A minibinder on the helical face of a DUF2017 family protein

The surface this binder covers belongs to a DUF2017 family protein from Naasia. It is built from several helices and a proline-containing loop, with exposed nonpolar side chains lying among charged ones. The binder is a helical miniprotein of 83 residues.

Target sequence: MTGFARVGPVLERHFDGQERALLRRLCEELAELMESAGDPAEVVPGDRVVARLLPDPYPDDAAASTEFQGFVRSRLAEDKAGTVRALAHDLSSGDADVGVLVRLDEQRIEVWLRGLTDLRLALFERAEEEWDRSQRRSLEQLLDWLGWLLSDLLDQLDG

Starting binder sequence: MKKKKKAKEIIKEAEKQDNPFKYFAEQAEKYYGLDKDKPEKIFMAHFFKLFSDIIYLEKSDDPNDKKVAKYFKKKLEKIVEEL

Folding the sequences together gives this model.
Amino acid sequence: MTGFARVGPVLERHFDGQERALLRRLCEELAELMESAGDPAEVVPGDRVVARLLPDPYPDDAAASTEFQGFVRSRLAEDKAGTVRALAHDLSSGDADVGVLVRLDEQRIEVWLRGLTDLRLALFERAEEEWDRSQRRSLEQLLDWLGWLLSDLLDQLDG
Amino acid sequence: MKKKKKAKEIIKEAEKQDNPFKYFAEQAEKYYGLDKDKPEKIFMAHFFKLFSDIIYLEKSDDPNDKKVAKYFKKKLEKIVEEL
Repeated sequence: MTGFARVGPVLERHFDGQERALLRRLCEELAELMESAGDPAEVVPGDRVVARLLPDPYPDDAAASTEFQGFVRSRLAEDKAGTVRALAHDLSSGDADVGVLVRLDEQRIEVWLRGLTDLRLALFERAEEEWDRSQRRSLEQLLDWLGWLLSDLLDQLDG
Repeated sequence: MKKKKKAKEIIKEAEKQDNPFKYFAEQAEKYYGLDKDKPEKIFMAHFFKLFSDIIYLEKSDDPNDKKVAKYFKKKLEKIVEEL
């Protein structure tokens, strides 16, 4: 696998058409989930991804939980949705059938670190669900790829 | 008039708690004056985002996840120290 390369103040990596399409799809799906979860009228009880990414620090104190969720949850959900949509946008230029050269300055590196982490955490929670062997194997390969990509980004920050 | 605790100490102790998120929220209110204001609740949301990620990634057997957790710990420590 080819990692990011430093070109002056930015990091660059070519994403081929399959990587590009896959990562955009994951980002869009997570963004939609976060946008839905941020709407109090649409909360689906027991969604493991929502519980992971939008934690409730007061599960045993209904009044504190309601106050926290009524204000903090929607803002956190908006922030997470915006982060992964920004990541997807970085993959959106050019011809969809060919890859894209992604260029990340310092601010965009932070967007990618946070977005890729949330995608990986969401996939960990989905991996706990029942899947057939082929689906589970594909999910594990995706988890491994995202973990590697995060580590590669961090290695380039440390020099 | 209480001295600020070092962020590292608060994060490390929170990781030992049965409810690390509640412990962290209580320490932030106690030592950094984060209470009922709207801006403070937004700030708390960002804390919980990073802290939630740290807790889960630290439990992973994957060394890449531990590396990411270490990065986010440093970010969280700087945010807390700037309060």

All structures here are generated by modelling, and every effect on binding is predicted from them rather than measured.

At the outset, the binder's second helix lies against the target loop at Pro57 and Tyr58. Its third helix crosses the target from Phe68 and Phe71 to Arg52 and Leu121, and its fourth covers target Leu113, Leu150 and Leu154, with salt bridges to either side. Each candidate is made from, and compared with, the best design so far, called the parent sequence.

With asparagine 64 changed to threonine, the predicted affinity of the binder for the target holds steady. Asn64, in the binder's fourth helix, rests on target Gly147 and Ser151 and hydrogen-bonds to the serine. Threonine keeps the packing without the hydrogen bond, which therefore seems dispensable, as does a salt bridge lost between binder Lys41 and target Glu67. The change is not kept.

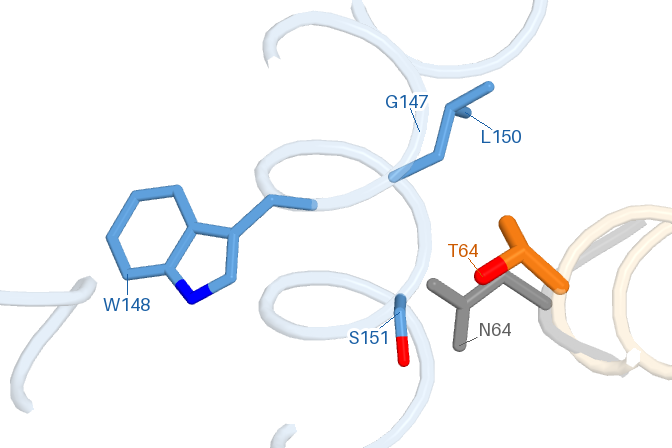
Asparagine 64 to threonine near target Gly147 and Ser151, with the old side chain gray, the new one orange and target residues blue. Dashes in these pictures mark polar contacts in a single prediction; the text counts only contacts that most of the models share.

With aspartate 62 changed to proline, this binder is predicted to grip the target worse. The aspartate, in a binder loop, forms a salt bridge with target Arg120, whereas proline only grazes it. Binder Phe48 also leaves target Pro57, and binder Asn64 loses its hydrogen bond. The missing charge and a stiffer loop may both contribute, and the parent sequence stands.

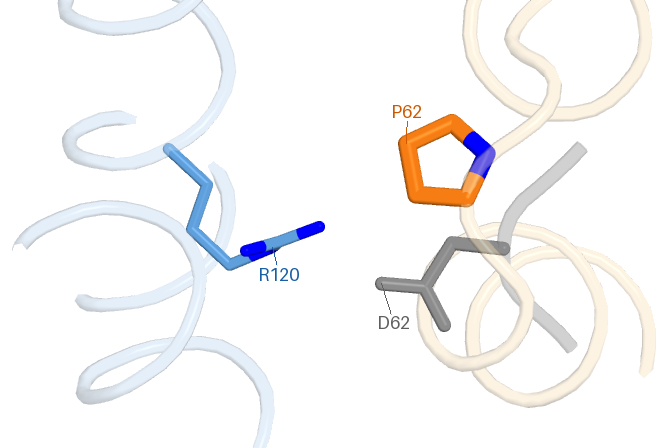
Aspartate 62 to proline beside target Arg120.

Put simply, changing tyrosine 56 to alanine leaves the modelled binder sticking to the target much as before. From the binder's third helix, the tyrosine lies against target Arg52 and Leu121; alanine reaches only Arg52. The ring appears to add little, although a new salt bridge from binder Lys49 to target Asp118 could mask a loss. Tyrosine stays.

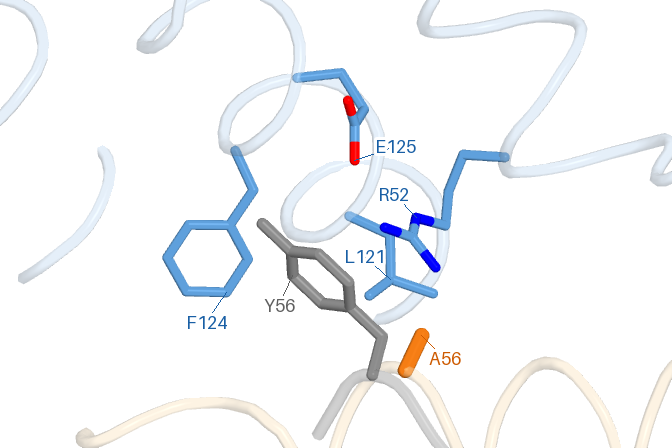
Tyrosine 56 to alanine near target Arg52 and Leu121.

With lysine 75 changed to tryptophan, the computed affinity falls. This lysine in the binder's fourth helix pairs with target Glu110, an interaction that a bulky, neutral indole cannot reproduce. That is a plausible cause, but the candidate cannot be placed reliably on the target, so its contacts are unknown. It is set aside.

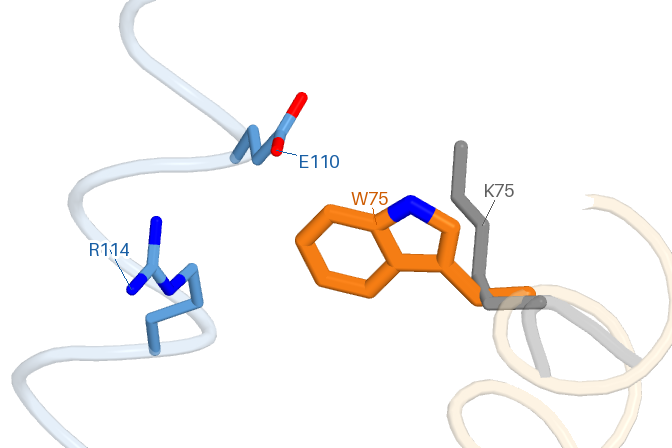
Lysine 75 to tryptophan near target Glu110 and Arg114.

With phenylalanine 21 changed to alanine and lysine 49 to tyrosine, the binder is expected to hold the target less well. In the parent sequence, Phe21 covers target Pro57, while Lys49 touches target Leu76 and Arg114 and pairs with target Asp79. The changes remove a nonpolar face and a charge together, and no dependable model of the complex shows which matters. Neither is kept.

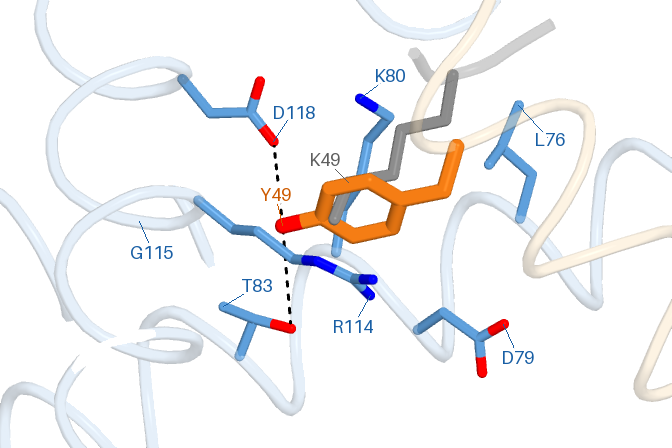
Lysine 49 to tyrosine among target Leu76, Asp79, Lys80 and Arg114.

Changing asparagine 19 to valine and tyrosine 56 to lysine is predicted to make this binder stick far less tightly. Binder Asn19, in a loop, hydrogen-bonds to the backbone of target Pro57, which a valine side chain cannot do. The lysine puts positive charge where the tyrosine meets target Arg52. Either could be costly, but the binding arrangement is uncertain, and both are discarded.

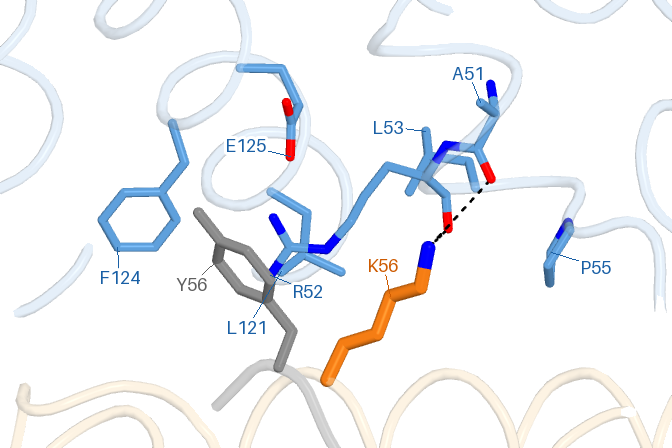
Tyrosine 56 to lysine near target Arg52, Leu121 and Glu125.

With glutamate 29 changed to tyrosine and tyrosine 71 to methionine, the modelled affinity drops. Binder position 29 has no consistent partner before or after. Methionine 71, in the binder's fourth helix, preserves the packing on target Leu113, Leu154 and Leu157 but lacks the tyrosine's hydrogen bond to target Glu110. Binder Lys67 also loses its bond to target Ser151. These polar losses may explain the result, though the changes are not separated. The parent sequence stands.

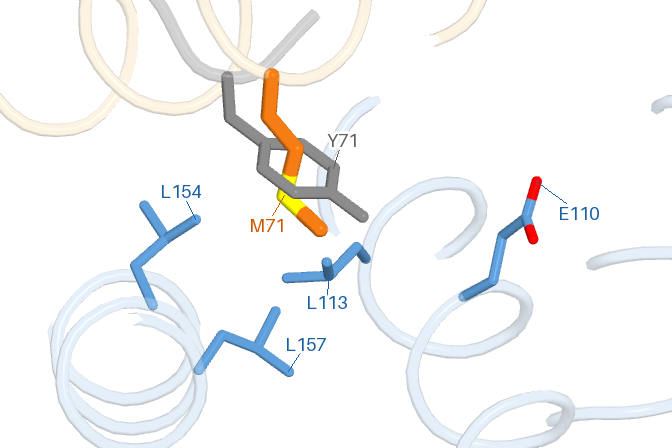
Tyrosine 71 to methionine among target Glu110, Leu113, Leu154 and Leu157.

With serine 52 changed to arginine, the binder's predicted grip weakens. The small serine, in the third helix, sits against target Pro55. A long, positive side chain may be crowded there or repelled by the target's own Arg52, but without a trustworthy placement this remains conjecture. The change is dropped.

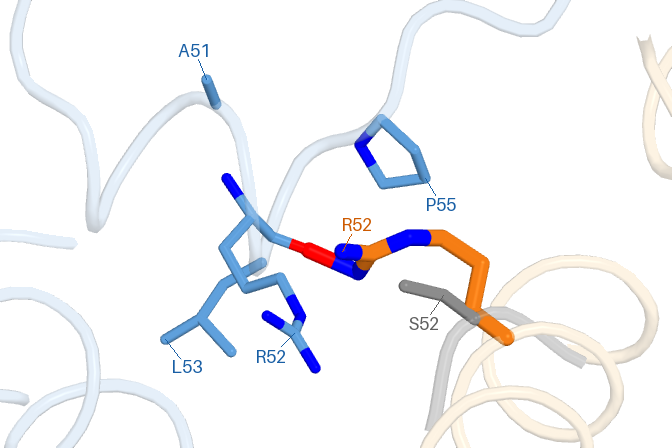
Binder serine 52 to arginine near target Arg52 and Pro55.

Changing aspartate 65 to tyrosine makes the modelled binder stick less tightly. Asp65, in the binder's fourth helix, forms a salt bridge with target Arg120. Tyrosine substitutes a hydrogen bond and adds packing on target Leu121 and Leu150, while binder Tyr71 slips off target Leu154. The added surface apparently does not repay the losses, and, as at binder position 62, the arginine seems to prefer an acidic partner. Aspartate stays.

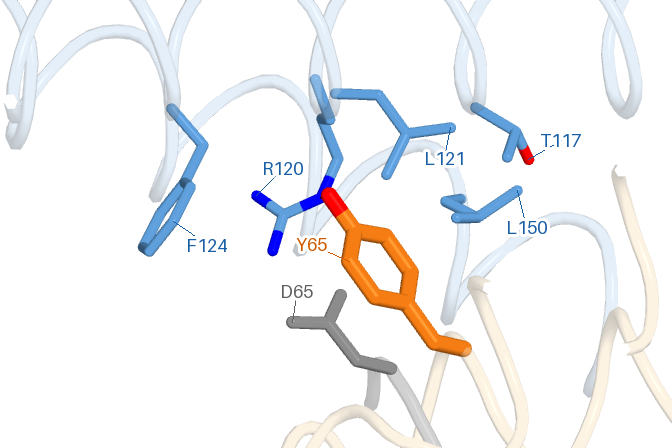
Aspartate 65 to tyrosine near target Arg120, Leu121 and Leu150.

With alanine 25 changed to valine, the predicted affinity rises. The alanine, in the binder's second helix, scarcely reaches target Tyr58. Valine's branched side chain settles against target Pro57 and Phe68, probably filling a nonpolar space that alanine leaves open. Nearby, target Glu67 loses its salt bridge with binder Lys41 and gains contact with binder Lys36. This candidate becomes the parent sequence.

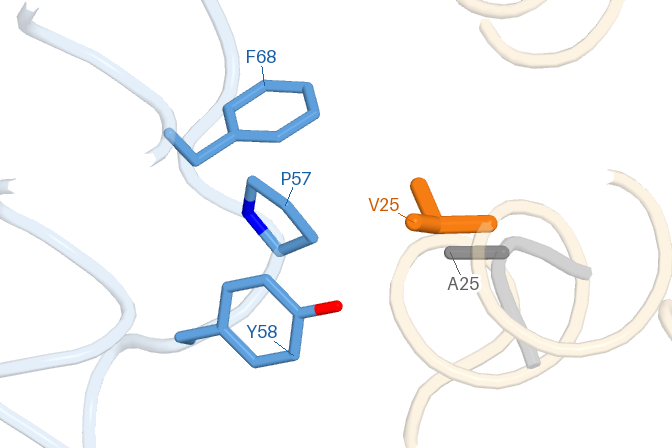
Alanine 25 to valine beside target Pro57, Tyr58 and Phe68.

With tyrosine 56 changed to phenylalanine, this binder is computed to grip the target about the same. In the current parent sequence the tyrosine rests only on target Arg52, and phenylalanine also reaches target Leu121 and Phe124. Taken with the alanine result, this suggests that the extent of packing here matters little. The change is not adopted.

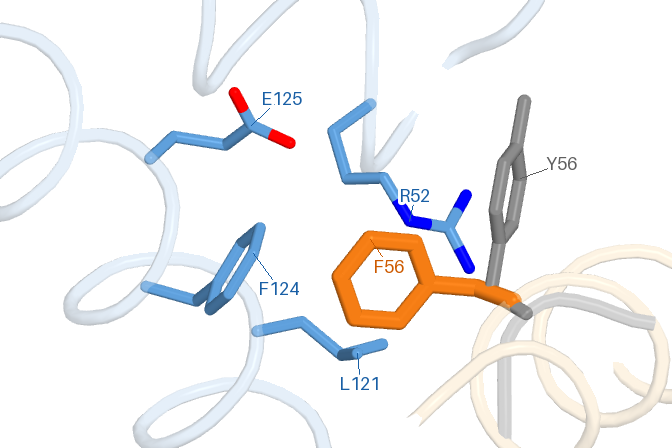
Tyrosine 56 to phenylalanine near target Arg52, Leu121 and Phe124.

Put simply, changing phenylalanine 48 to alanine is expected to leave the binder sticking much as before. The ring, in the third helix, covers target Pro55, Pro57 and Phe68; alanine makes no lasting contact, and binder Asn19 and Val25 lose their hold on this patch too. Binder Phe21 gains contacts with target Asp56 and Phe68 and may compensate, though the contacts do not fully explain such tolerance. Phenylalanine is retained.

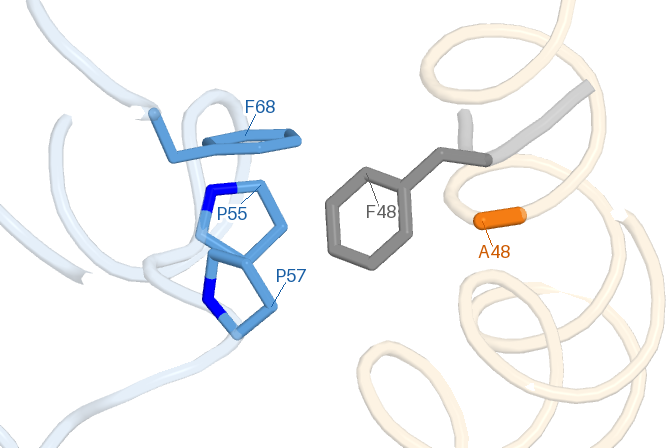
Phenylalanine 48 to alanine near target Pro55, Pro57 and Phe68.

With lysine 38 changed to aspartate, the computed affinity falls. Neither residue at this position in the binder's third helix engages the target steadily. Yet binder Asn19, Lys22 and Phe48 lose contacts with target Pro57, Tyr58 and Pro55, respectively, which suggests an indirect effect on how the binder sits against the loop. The parent sequence stands.

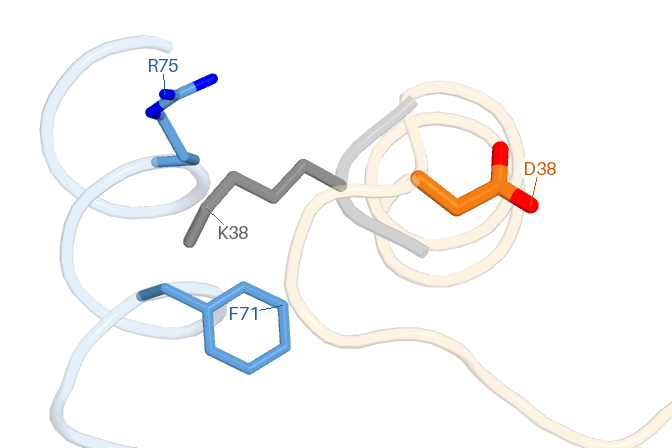
Lysine 38 to aspartate, shown with target Phe71 and Arg75.

With tyrosine 56 changed to lysine on its own, this binder is predicted to grip the target far worse. Where the tyrosine simply rests on target Arg52, lysine packs against target Arg52 and Leu121 and pairs with target Glu125, but brings its positive charge close to the arginine. Since alanine and phenylalanine are tolerated here, repulsion is the likely cause, and it could also account for the earlier result with valine 19. The change is discarded.

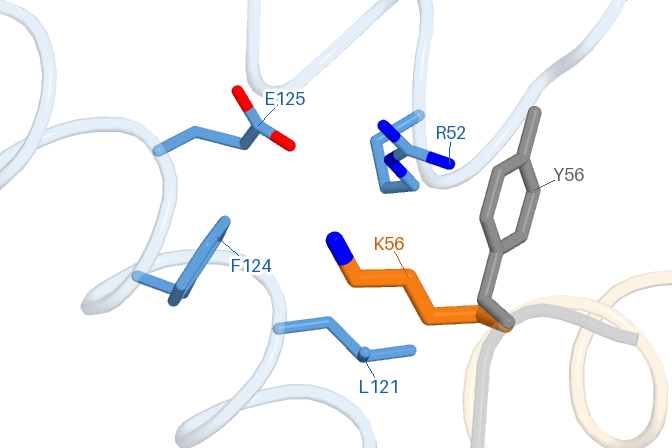
Tyrosine 56 to lysine among target Arg52, Leu121, Phe124 and Glu125.

Changing lysine 49 to aspartate and serine 52 to asparagine makes the modelled binder stick more tightly. Both positions lie in the binder's third helix. In the parent sequence, Lys49 now pairs with target Asp118 but lies close to the like charge of target Lys80. Aspartate reverses the situation, forming salt bridges with target Lys80 and Arg114 at the price of sitting near Asp118, and it still touches target Leu76. Where the serine only brushes the target, asparagine hydrogen-bonds to the backbone of target Arg52 and rests on target Pro55. Binder Leu50 also meets target Arg114. Better charge matching and the new hydrogen bond are both plausible causes, and the two changes join valine 25 in the parent sequence.

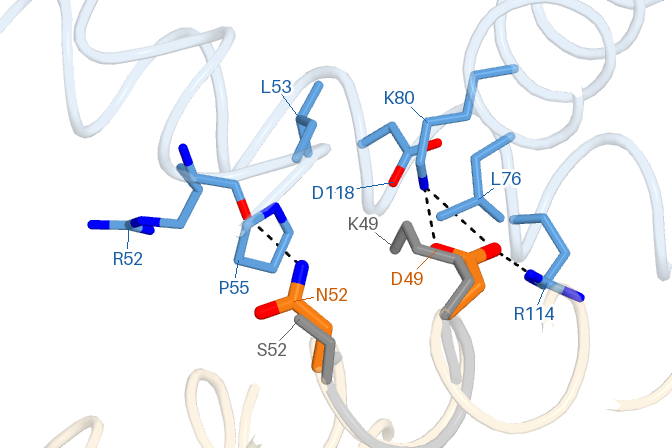
Lysine 49 to aspartate and serine 52 to asparagine near target Arg52, Pro55, Lys80, Arg114 and Asp118.

With aspartate 53 changed to isoleucine and asparagine 64 to leucine, the predicted affinity holds steady. Isoleucine removes a negative charge from beside target Asp118 but makes only glancing contact. Leucine keeps the packing on target Gly147 and Ser151 and gives up the hydrogen bonds to both, while binder Lys67 leaves Ser151. A gain may cancel a loss, or both may be small. Neither change is kept.

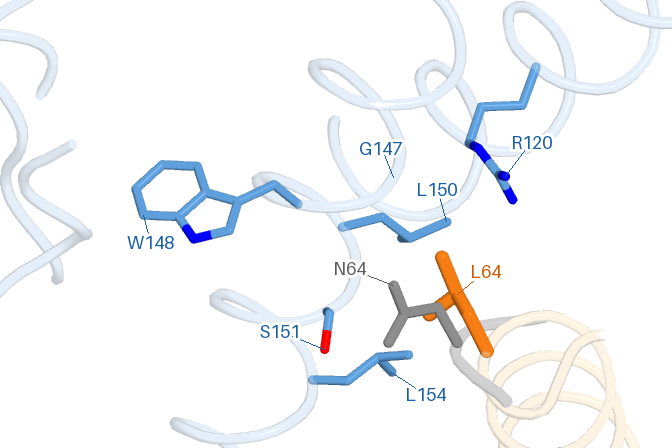
Asparagine 64 to leucine near target Gly147 and Ser151.

With serine 60 changed to arginine, the binder's computed grip is about the same. The serine, in a loop, has no regular target partner. Arginine reaches target Phe124, and binder Leu57 meets target Leu121, but contact made by so flexible a side chain may be worth little. Serine stays.

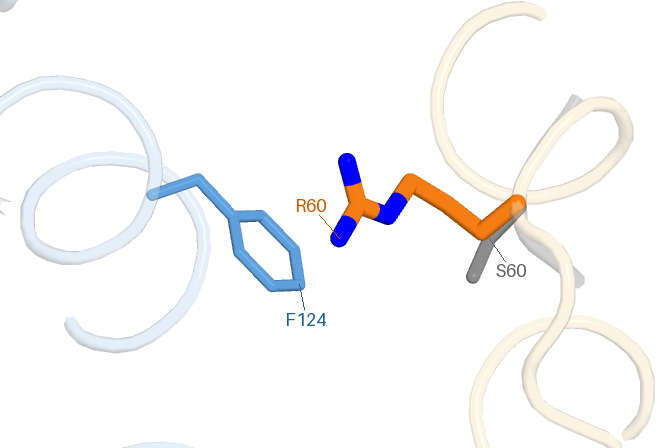
Serine 60 to arginine beside target Phe124.

Changing lysine 38 to proline is predicted to make this binder stick more tightly. Neither residue holds a steady contact with the target, and no other contact changes, so the interface offers no explanation. Proline restricts the backbone and may favor a useful local shape that lysine and aspartate do not. The change is kept.

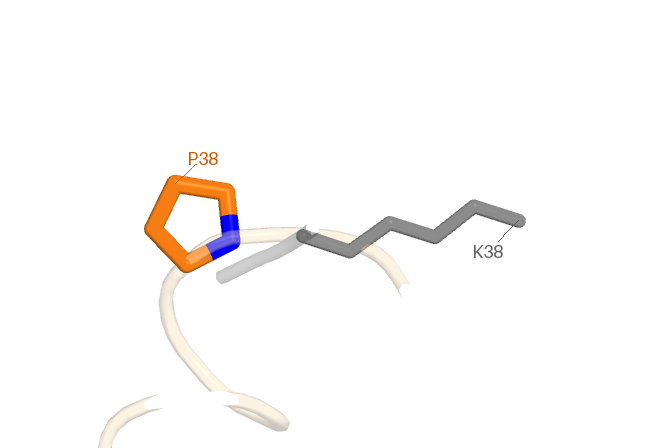
Lysine 38 to proline, with no target residue near enough to be drawn.

The best design overall combines alanine 25 to valine, lysine 38 to proline, lysine 49 to aspartate and serine 52 to asparagine. It is predicted to bind far better than the starting design, and its interface is modelled with confidence.

Final binder sequence: MKKKKKAKEIIKEAEKQDNPFKYFVEQAEKYYGLDKDPPEKIFMAHFFDLFNDIIYLEKSDDPNDKKVAKYFKKKLEKIVEEL

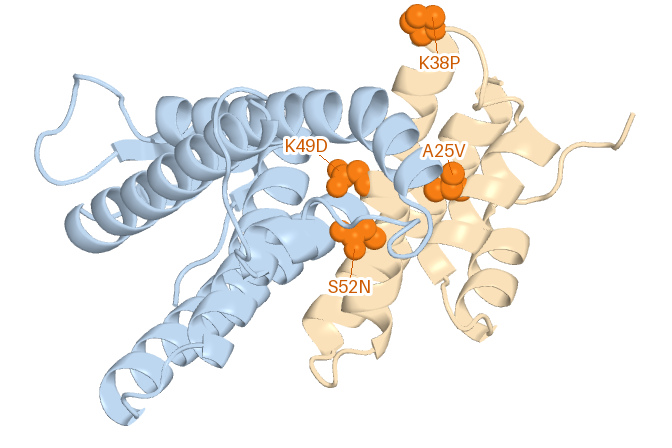
The whole final complex, with the target pale blue, the binder pale orange and the side chains that differ from the start as orange spheres.

The predictions favor nonpolar cover for target Pro55, Pro57 and Phe68, supplied by binder Phe21, Val25 and the more dispensable Phe48. They favor acidic side chains at binder positions 62 and 65, facing target Arg120. Binder Asp49, between target Lys80 and Arg114, is favored in company with Asn52, which bonds to the target backbone. Binder Tyr71 lies on the target's leucine patch and, with binder Lys75, gives target Glu110 polar partners that appear worth keeping. Proline is preferred at binder position 38, while positions 60 and 64 allow some latitude.

The predictions disfavor lysine at binder position 56, where neutral side chains both small and large are accepted, as well as arginine at 52 and aspartate at 38. They also discourage trading the salt bridges to target Arg120 and Glu110 for uncharged side chains, even ones that cover more surface.